Q: A tryptophan on one of the target's helices lies at the binding site, near two arginines. The target is an acetyltransferase domain protein from Rhodococcus, and the binder is a 66-residue minibinder.

Target sequence: MLELRRTDGSDPEFRALAAALDGDLHSRYGNDQDAYTGFNELAADAVVVVAYEEGIAVGCGAFRPHDEHRVELKRMYVADTHRGRGIARAVLGALEEWARRAGFAGAVLETGVLQTEAMALYRRSGYEEVENFGPYIGMPLSVCFAKVL

Starting binder: SKEEELKALERHKKILEKSLKEKAELFEFYKKAGDEEKAKKAERAMRWYKNLLEVTDEEIEEVKAR

The two are predicted to dock like this:
């Protein structure tokens, strides 16, 4: 049974999943990931969702404010042993609902060009590719998406 | 569990309250300095934290009611 829990950036289960995500990104992008590391750090006050299956933390995602009306989604990850079960979609839906309740009208995100599974998820979830924003402007390995909530 | 859920929400609430206080202090500082762009940015951040705190308080009450 999947359980979604609202938490924050200091949560040790979230931090462990974020480290696993960093490992996956490093294996795909190598040294190029080092240029993006500072852009992916989250403050402790970020809104975080961790997904648990049978008491084990298996997926996560987070958001922070991006601009007056939109959040930026960050740190979306599901453990490879639990992929293909709709966990990422469930985490994304929970984050969108929390953002909507907090008065945000939209969501943006960045992902890597080699993250084909993530891009497919976002497209299926109603996100559209947009021009790179903020620190991702001019970053060749980054692709950005947006959705009206 | 319910207790673990409430503990996480209360911890996040304290973090959000600290962030709101910091942005309120920045807003007053930039307003006194006449830096309208930075004051407006700080004010926008205050609105984000106030909204997040309201939603967090609502969720705390919803969890308690379960």
């Amino acid at each position: 049974m999947l359980e979604l829990r609202r938490t924050d950036g200091s949560d040790p289960e979230f931090r462990a999943l974020a480290a696993a995500l960093d490992g996956d990104l490093h294996s795909r992008y190598g040294n190029d990931q080092d240029a993006y590391t500072g852009f992916n750090e989250l403050a402790a006050d970020a809104v975080v969702v961790v997904a648990y299956e049978e008491g084990i933390a298996v997926g996560c995602g987070a958001f922070r404010p991006h601009d007056e009306h939109r959040v930026e989604l960050k740190r979306m990850y599901v453990a490879d042993t639990h992929r293909g079960r709709g966990i990422a979609r469930a985490v994304l839906g929970a984050l969108e609902e929390w953002a909507r309740r907090a008065g945000f009208a939209g969501a943006v995100l960045e992902t890597g060009v080699l993250q084909t599974e993530a891009m497919a998820l976002y497209r299926r979830s109603g996100y559209e590719e947009v021009e790179n924003f903020g620190p991702y402007i001019g970053m060749p390995l980054s692709v950005c998406f947006a959705k009206v909530l | 569990s319910k207790e673990e859920e409430l503990k996480a929400l209360e911890r996040h609430k304290k973090i959000l309250e600290k962030s709101l206080k910091e942005k309120a202090e920045l807003f007053e500082f930039y307003k006194k300095a006449g830096d309208e762009e930075k004051a407006k940015k700080a004010e926008r951040a205050m609105r984000w934290y106030k909204n997040l705190l309201e939603v967090t308080d609502e969720e705390i009450e919803e969890v308690k009611a379960r």

How do they meet?

A: The binder's first helix runs along target Arg5 to Asp8 and the Asp45 loop. Its second reaches that tryptophan, target Trp98, along with Arg101 and the patch around Pro65. All structures and effects on binding here come from computed predictions, not laboratory measurements.

Q: What is the verdict on Arg44Ile?

A: Beneficial, by prediction, so it enters the working design. On the second helix, both side chains lie against target Glu68. The arginine forms no salt bridge there, so a compact nonpolar group may serve better. Binder Asn51 and Leu52 also gain packing on target Ala102, though Leu52 leaves target Val47.

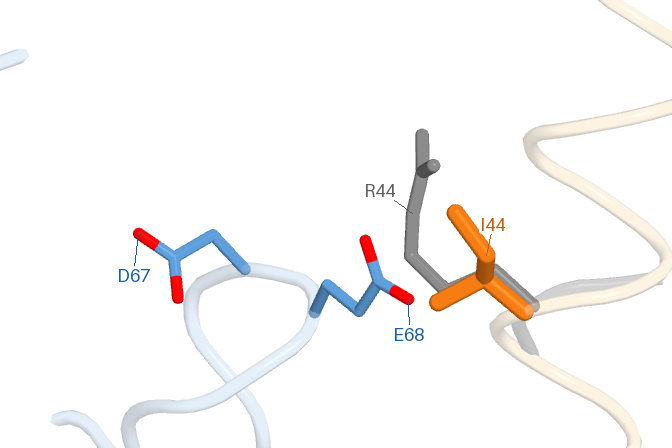
Arg44Ile beside target Asp67 and Glu68, with the old side chain gray, the new one orange and target residues blue. Only one of the repeated predictions is pictured each time, with dashes for its possible hydrogen bonds; a bond that most other predictions lack is treated as absent in the text.

Q: How would you categorise Ala8Phe + Ile15His + Ser19Asn?

A: Strongly affinity-reducing in the model, and discarded. On the first helix, Ala8 grazes target Arg6 to Asp8, Ile15 rests on target Asp8, Ala44 and Asp45, and Ser19 hydrogen-bonds to Asp45. The variant has no reliable placement. Crowding is plausible, but no single edit can be blamed.

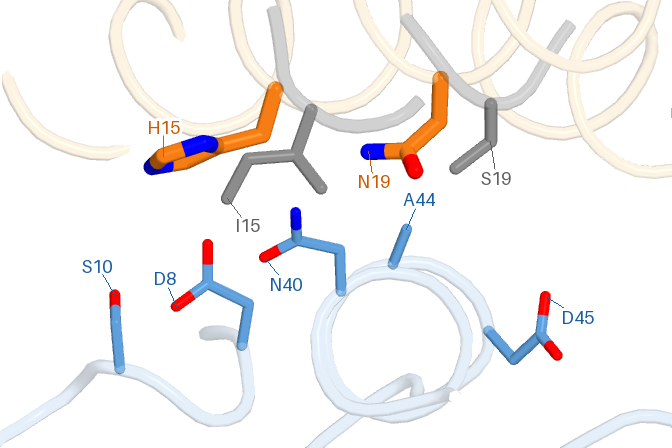
Ile15His and Ser19Asn near target Asp8, Ala44 and Asp45.

Q: Is binding up, down or flat after Glu4Gln + Arg47Lys + Trp48Lys?

A: Far down, as predicted, so the working design stands. Binder positions 4 and 47 lose their salt bridges to target Arg5 and Glu68. Trp48 covers target Pro65, Asp67 and Phe104 and bonds to nearby backbone, while the slender lysine keeps only Pro65 and Phe104. Any of these losses could matter.

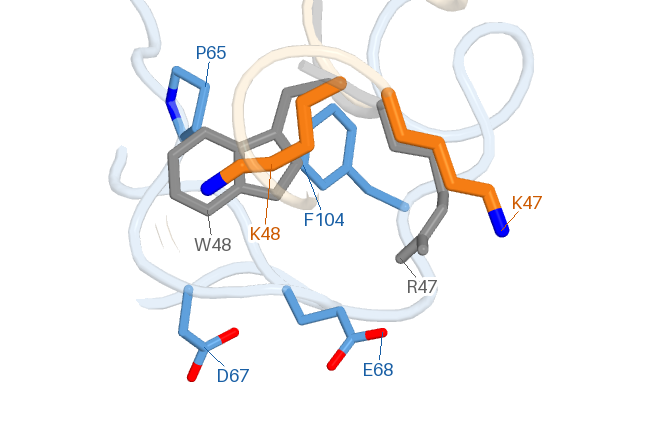
Trp48Lys and Arg47Lys with target Pro65, Asp67, Glu68 and Phe104.

Q: Does Ala8Gln weaken or strengthen the grip?

A: It weakens the modelled grip greatly and is dropped. Glutamine gains a hydrogen bond to the backbone of target Arg6, but the binder shifts, losing its Glu4 salt bridge to target Arg5 and its Arg11 bond to target Thr7. Alanine's small size probably lets the helix sit close.

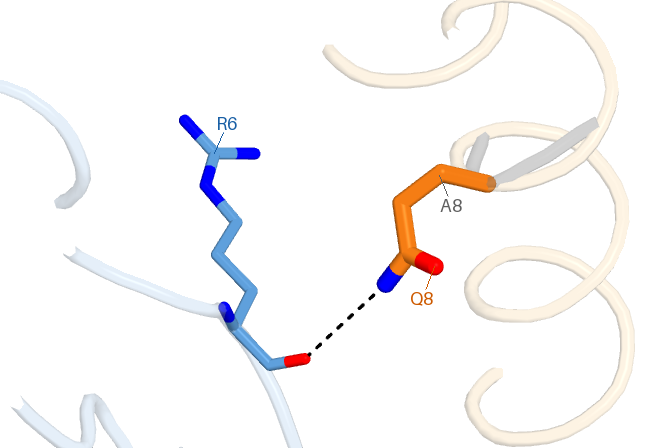
Ala8Gln by target Arg6, with the old binder laid onto the new pose.

Q: Would you expect Leu16Phe + Ser19Ala + Tyr49Phe to help engagement?

A: No, they should hinder it badly, and none is kept. Binder Leu16 only brushes target Asp45, whereas phenylalanine presses on target Ala46 and Val47. The other edits remove hydroxyls that hydrogen-bond to Asp45, and the binder shifts. Added bulk, an unpartnered carboxylate or both could be responsible.

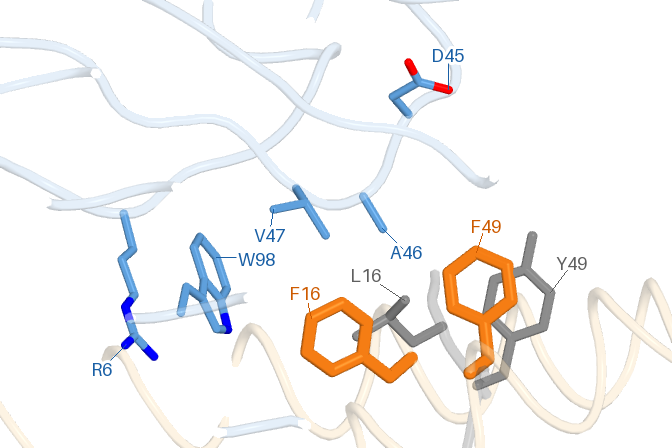
Leu16Phe and Tyr49Phe near target Asp45, Ala46 and Val47.

Q: Is the Ala8Tyr variant a stronger or weaker candidate?

A: Much weaker, the prediction suggests, so alanine stays. The ring reaches target Thr7, Asp11 and Pro12, while binder Arg11 loses its bonds to Thr7 and Asp11. As with glutamine, a larger residue seems to disrupt its neighbours' contacts.

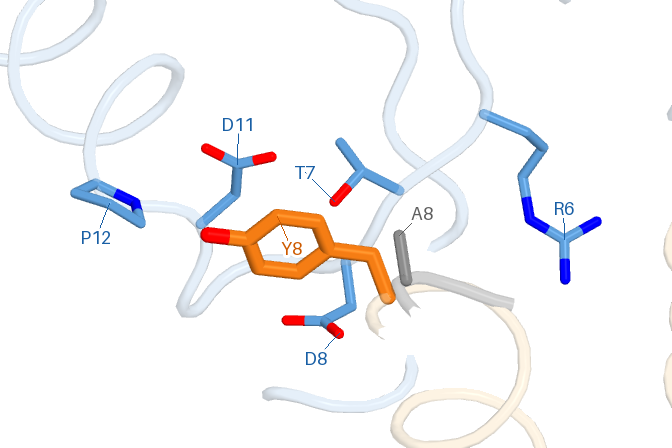
Ala8Tyr among target Arg6, Thr7, Asp8, Asp11 and Pro12.

Q: And the verdict on Glu58Leu?

A: Neutral in the model, and not adopted. The second helix gives up a salt bridge to target Arg101, which leucine hardly reaches. Binder Glu59 and Glu62 also pair with that arginine, perhaps making this bridge dispensable.

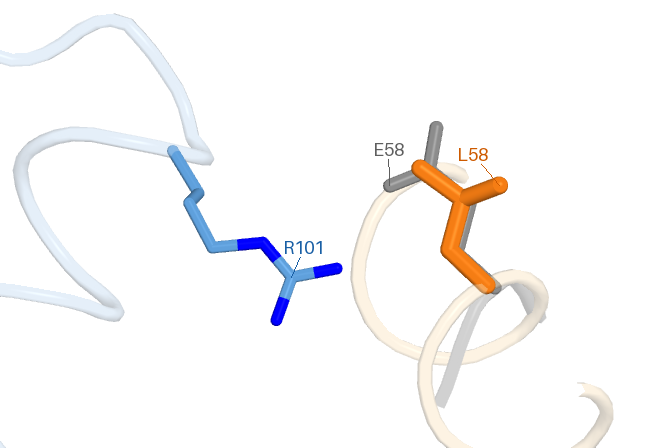
Glu58Leu beside target Arg101.

Q: Which category fits Glu59Phe?

A: Affinity-enhancing, as computed, and it joins the working design. Glutamate touches target Trp98 and pairs with Arg101; phenylalanine packs against both and target Arg6 too. An aromatic ring can lie against tryptophan and arginine alike, which likely outweighs the lost charge pair. The first helix also adjusts: binder Glu5 pairs with target Arg6, while binder His12 loses contacts with target Arg6 and Asp45.

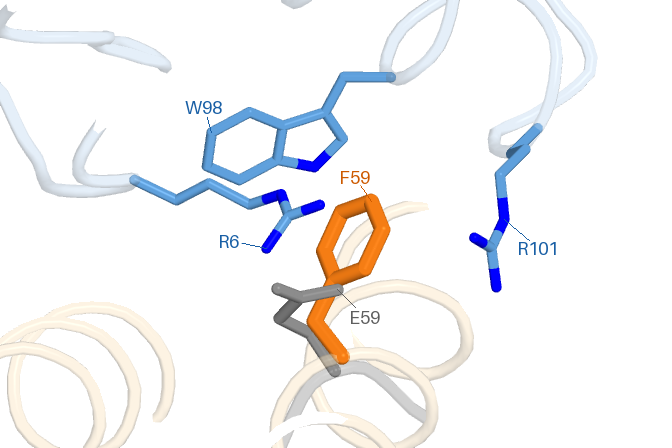
Glu59Phe with target Arg6, Trp98 and Arg101.

Q: Up, down or flat after His12Gln + Ile44Arg + Asn51Arg?

A: Predicted binding goes down, so these are left behind. Compared with His12, glutamine keeps target Asp8 and Trp98 but loses Val47 and a hydrogen bond. Binder position 51 moves its backbone bond from target Ala102 to Arg101. Arg44 still touches target Glu68 but undoes an earlier gain, so it may share the blame.

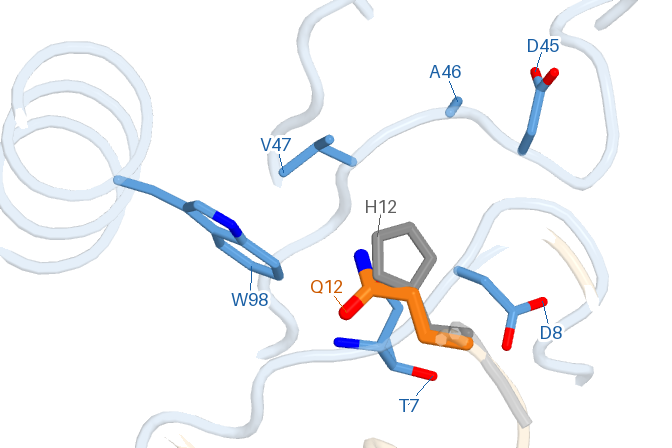
His12Gln near target Asp8, Val47 and Trp98.

Q: Does Glu54Arg loosen or tighten the hold?

A: Neither; the modelled hold is essentially unchanged, and the working design keeps glutamate. That second-helix residue has no lasting target contact, while arginine bonds to the backbone of target Arg101. Small losses along the first helix may offset this.

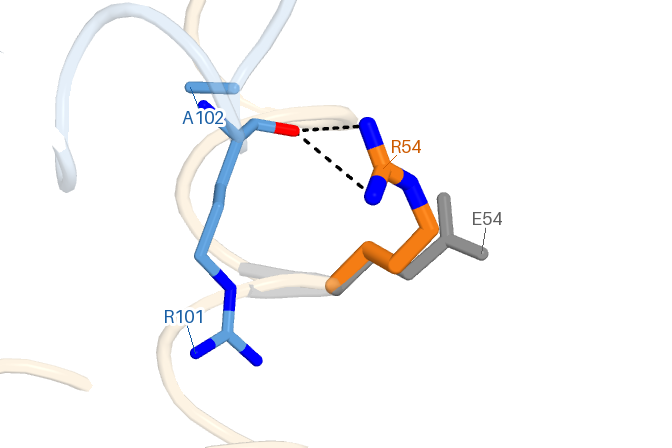
Glu54Arg next to target Arg101 and Ala102.

Q: Should Glu4Asp help the binder engage?

A: No, predicted engagement seems unaffected, and it is not retained. The shorter acid keeps the salt bridge to target Arg5 but loses packing there, and binder Glu5 lets go of target Arg6. Either length apparently suffices.

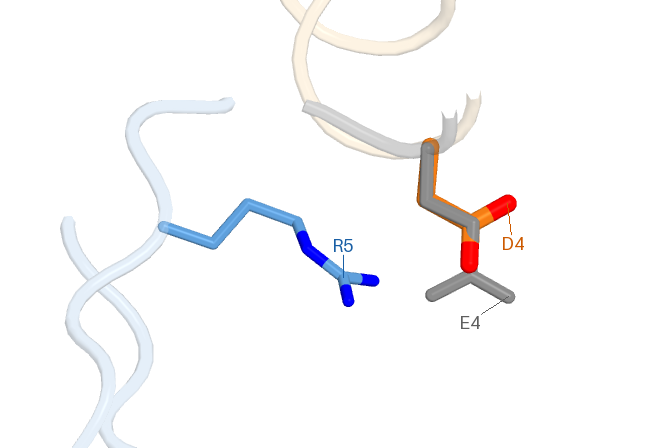
Glu4Asp beside target Arg5.

Q: Does Arg11Tyr + Ile15Val + Phe59Tyr make a stronger or weaker candidate?

A: Neither; it looks equivalent in the model and is set aside. Binder Arg11 bonds to target Thr7 and Ser10 and pairs with Asp8 and Asp11, all lost with tyrosine. Valine no longer reaches target Asp8, while Tyr59 keeps phenylalanine's partners. New contacts, from binder His12 to target Asp8 and binder Val55 to target Trp98, might compensate.

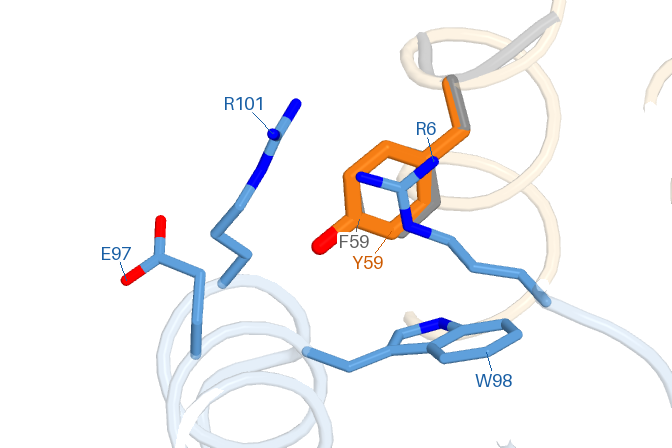
Phe59Tyr with target Arg6, Trp98 and Arg101.

Q: What is the verdict on Glu5Asp + Ile15Leu + Glu54Arg?

A: Beneficial in the prediction, and all three enter the working design. Binder Glu5 pairs with target Arg6 but sits near the like-charged target Glu3; aspartate pairs with target Arg5 instead. Leu15 keeps isoleucine's partners, binder His12 regains target Asp45, and Arg54 again bonds to target Arg101's backbone. Since Glu54Arg alone is neutral, the gain probably involves the other edits or the combination.

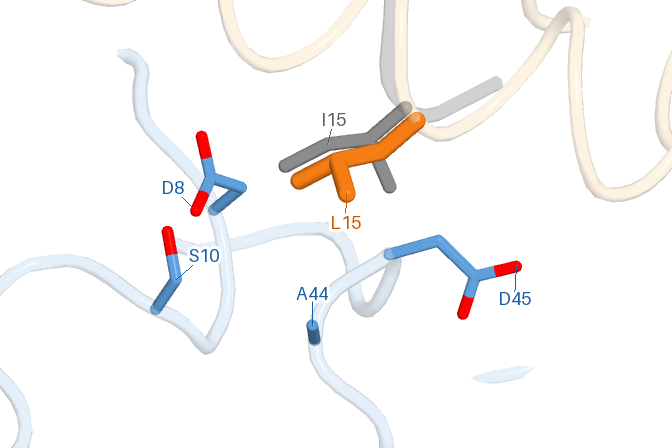
Ile15Leu near target Asp8, Ala44 and Asp45.

Q: How would you categorise His12Arg?

A: Affinity-reducing, by computation, so histidine stays. Arginine bonds to the backbone of target Asp45 and Ala46 and still touches Val47 and Trp98, but loses packing on Asp8 and Asp45. Binder Leu52 also leaves target Val47. A compact ring seems to fit better than a flexible chain, consistent with the glutamine trial.

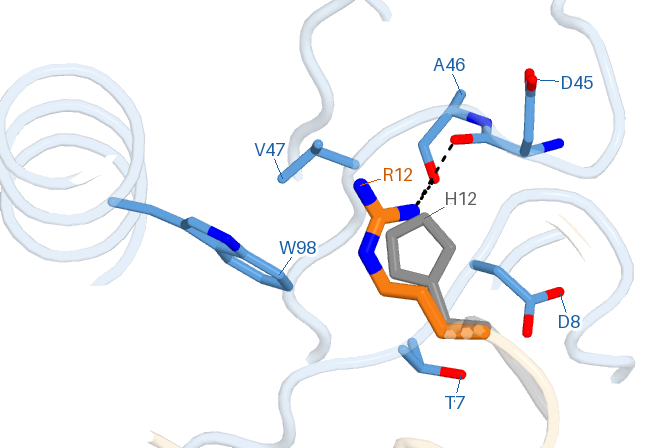
His12Arg among target Asp8, Asp45, Ala46, Val47 and Trp98.

Q: Is binding up, down or flat with Glu10Arg?

A: Flat, as modelled, and the edit is not taken up. Neither side chain at this first-helix position holds a target contact, which probably explains why reversing the charge matters little.

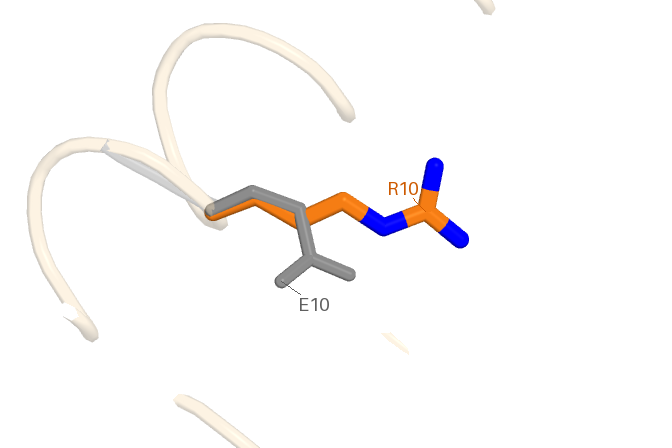
Glu10Arg, with no target residue close enough to draw.

Q: Does Leu16Tyr + Leu52Ile + Phe59Tyr weaken or strengthen the grip?

A: It sharply weakens the predicted grip and is dropped. Tyr16 moves onto target Asp45 and Val47, while binder His12 and Tyr49 lose their bonds to Asp45. Ile52 keeps target Val47 but trades Phe63 and Ala102 for Phe104. Tyr59 keeps its contacts and appears in a neutral trial, so suspicion falls on the other two. Both trials with a ring at position 16 fare badly, though neither isolates it.

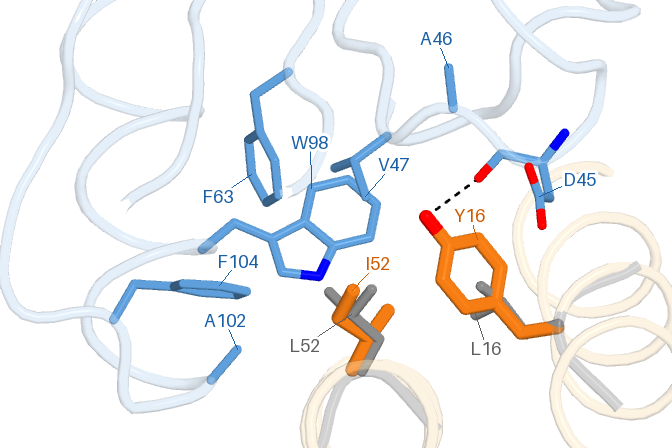
Leu52Ile and Leu16Tyr near target Asp45, Val47, Phe63, Ala102 and Phe104.

Q: Which design is best overall?

A: The one carrying Glu5Asp + Ile15Leu + Arg44Ile + Glu54Arg + Glu59Phe. It is predicted to bind far better than the start, with a confidently modelled interface.

Its sequence: SKEEDLKALERHKKLLEKSLKEKAELFEFYKKAGDEEKAKKAEIAMRWYKNLLRVTDEFIEEVKAR

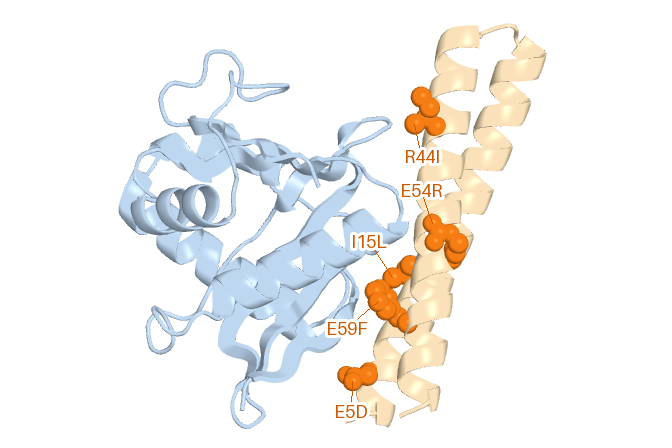
The whole final complex, with the target pale blue, the binder pale orange and side chains that differ from the start as orange spheres.

Q: What does this target want from a binder?

A: The predictions favor an aromatic ring at binder position 59, against target Arg6, Trp98 and Arg101, and isoleucine over arginine at 44, beside target Glu68. On the first helix they favor alanine at 8 and histidine at 12, with acids at 4 and 5 facing target Arg5 and an aliphatic residue at 15.

Evidence from combined edits is less certain, but supports keeping binder Trp48 over target Pro65 and Phe104, Arg47 paired with target Glu68, Leu52 against target Val47 and Phe63, and the hydroxyls of Ser19 and Tyr49 on target Asp45. Binder positions 10, 54 and 58 look tolerant.

The predictions disfavor bulk at binder position 8, arginine at 12 and probably rings at 16, where new contacts tend to come at the expense of those already holding the helices in place.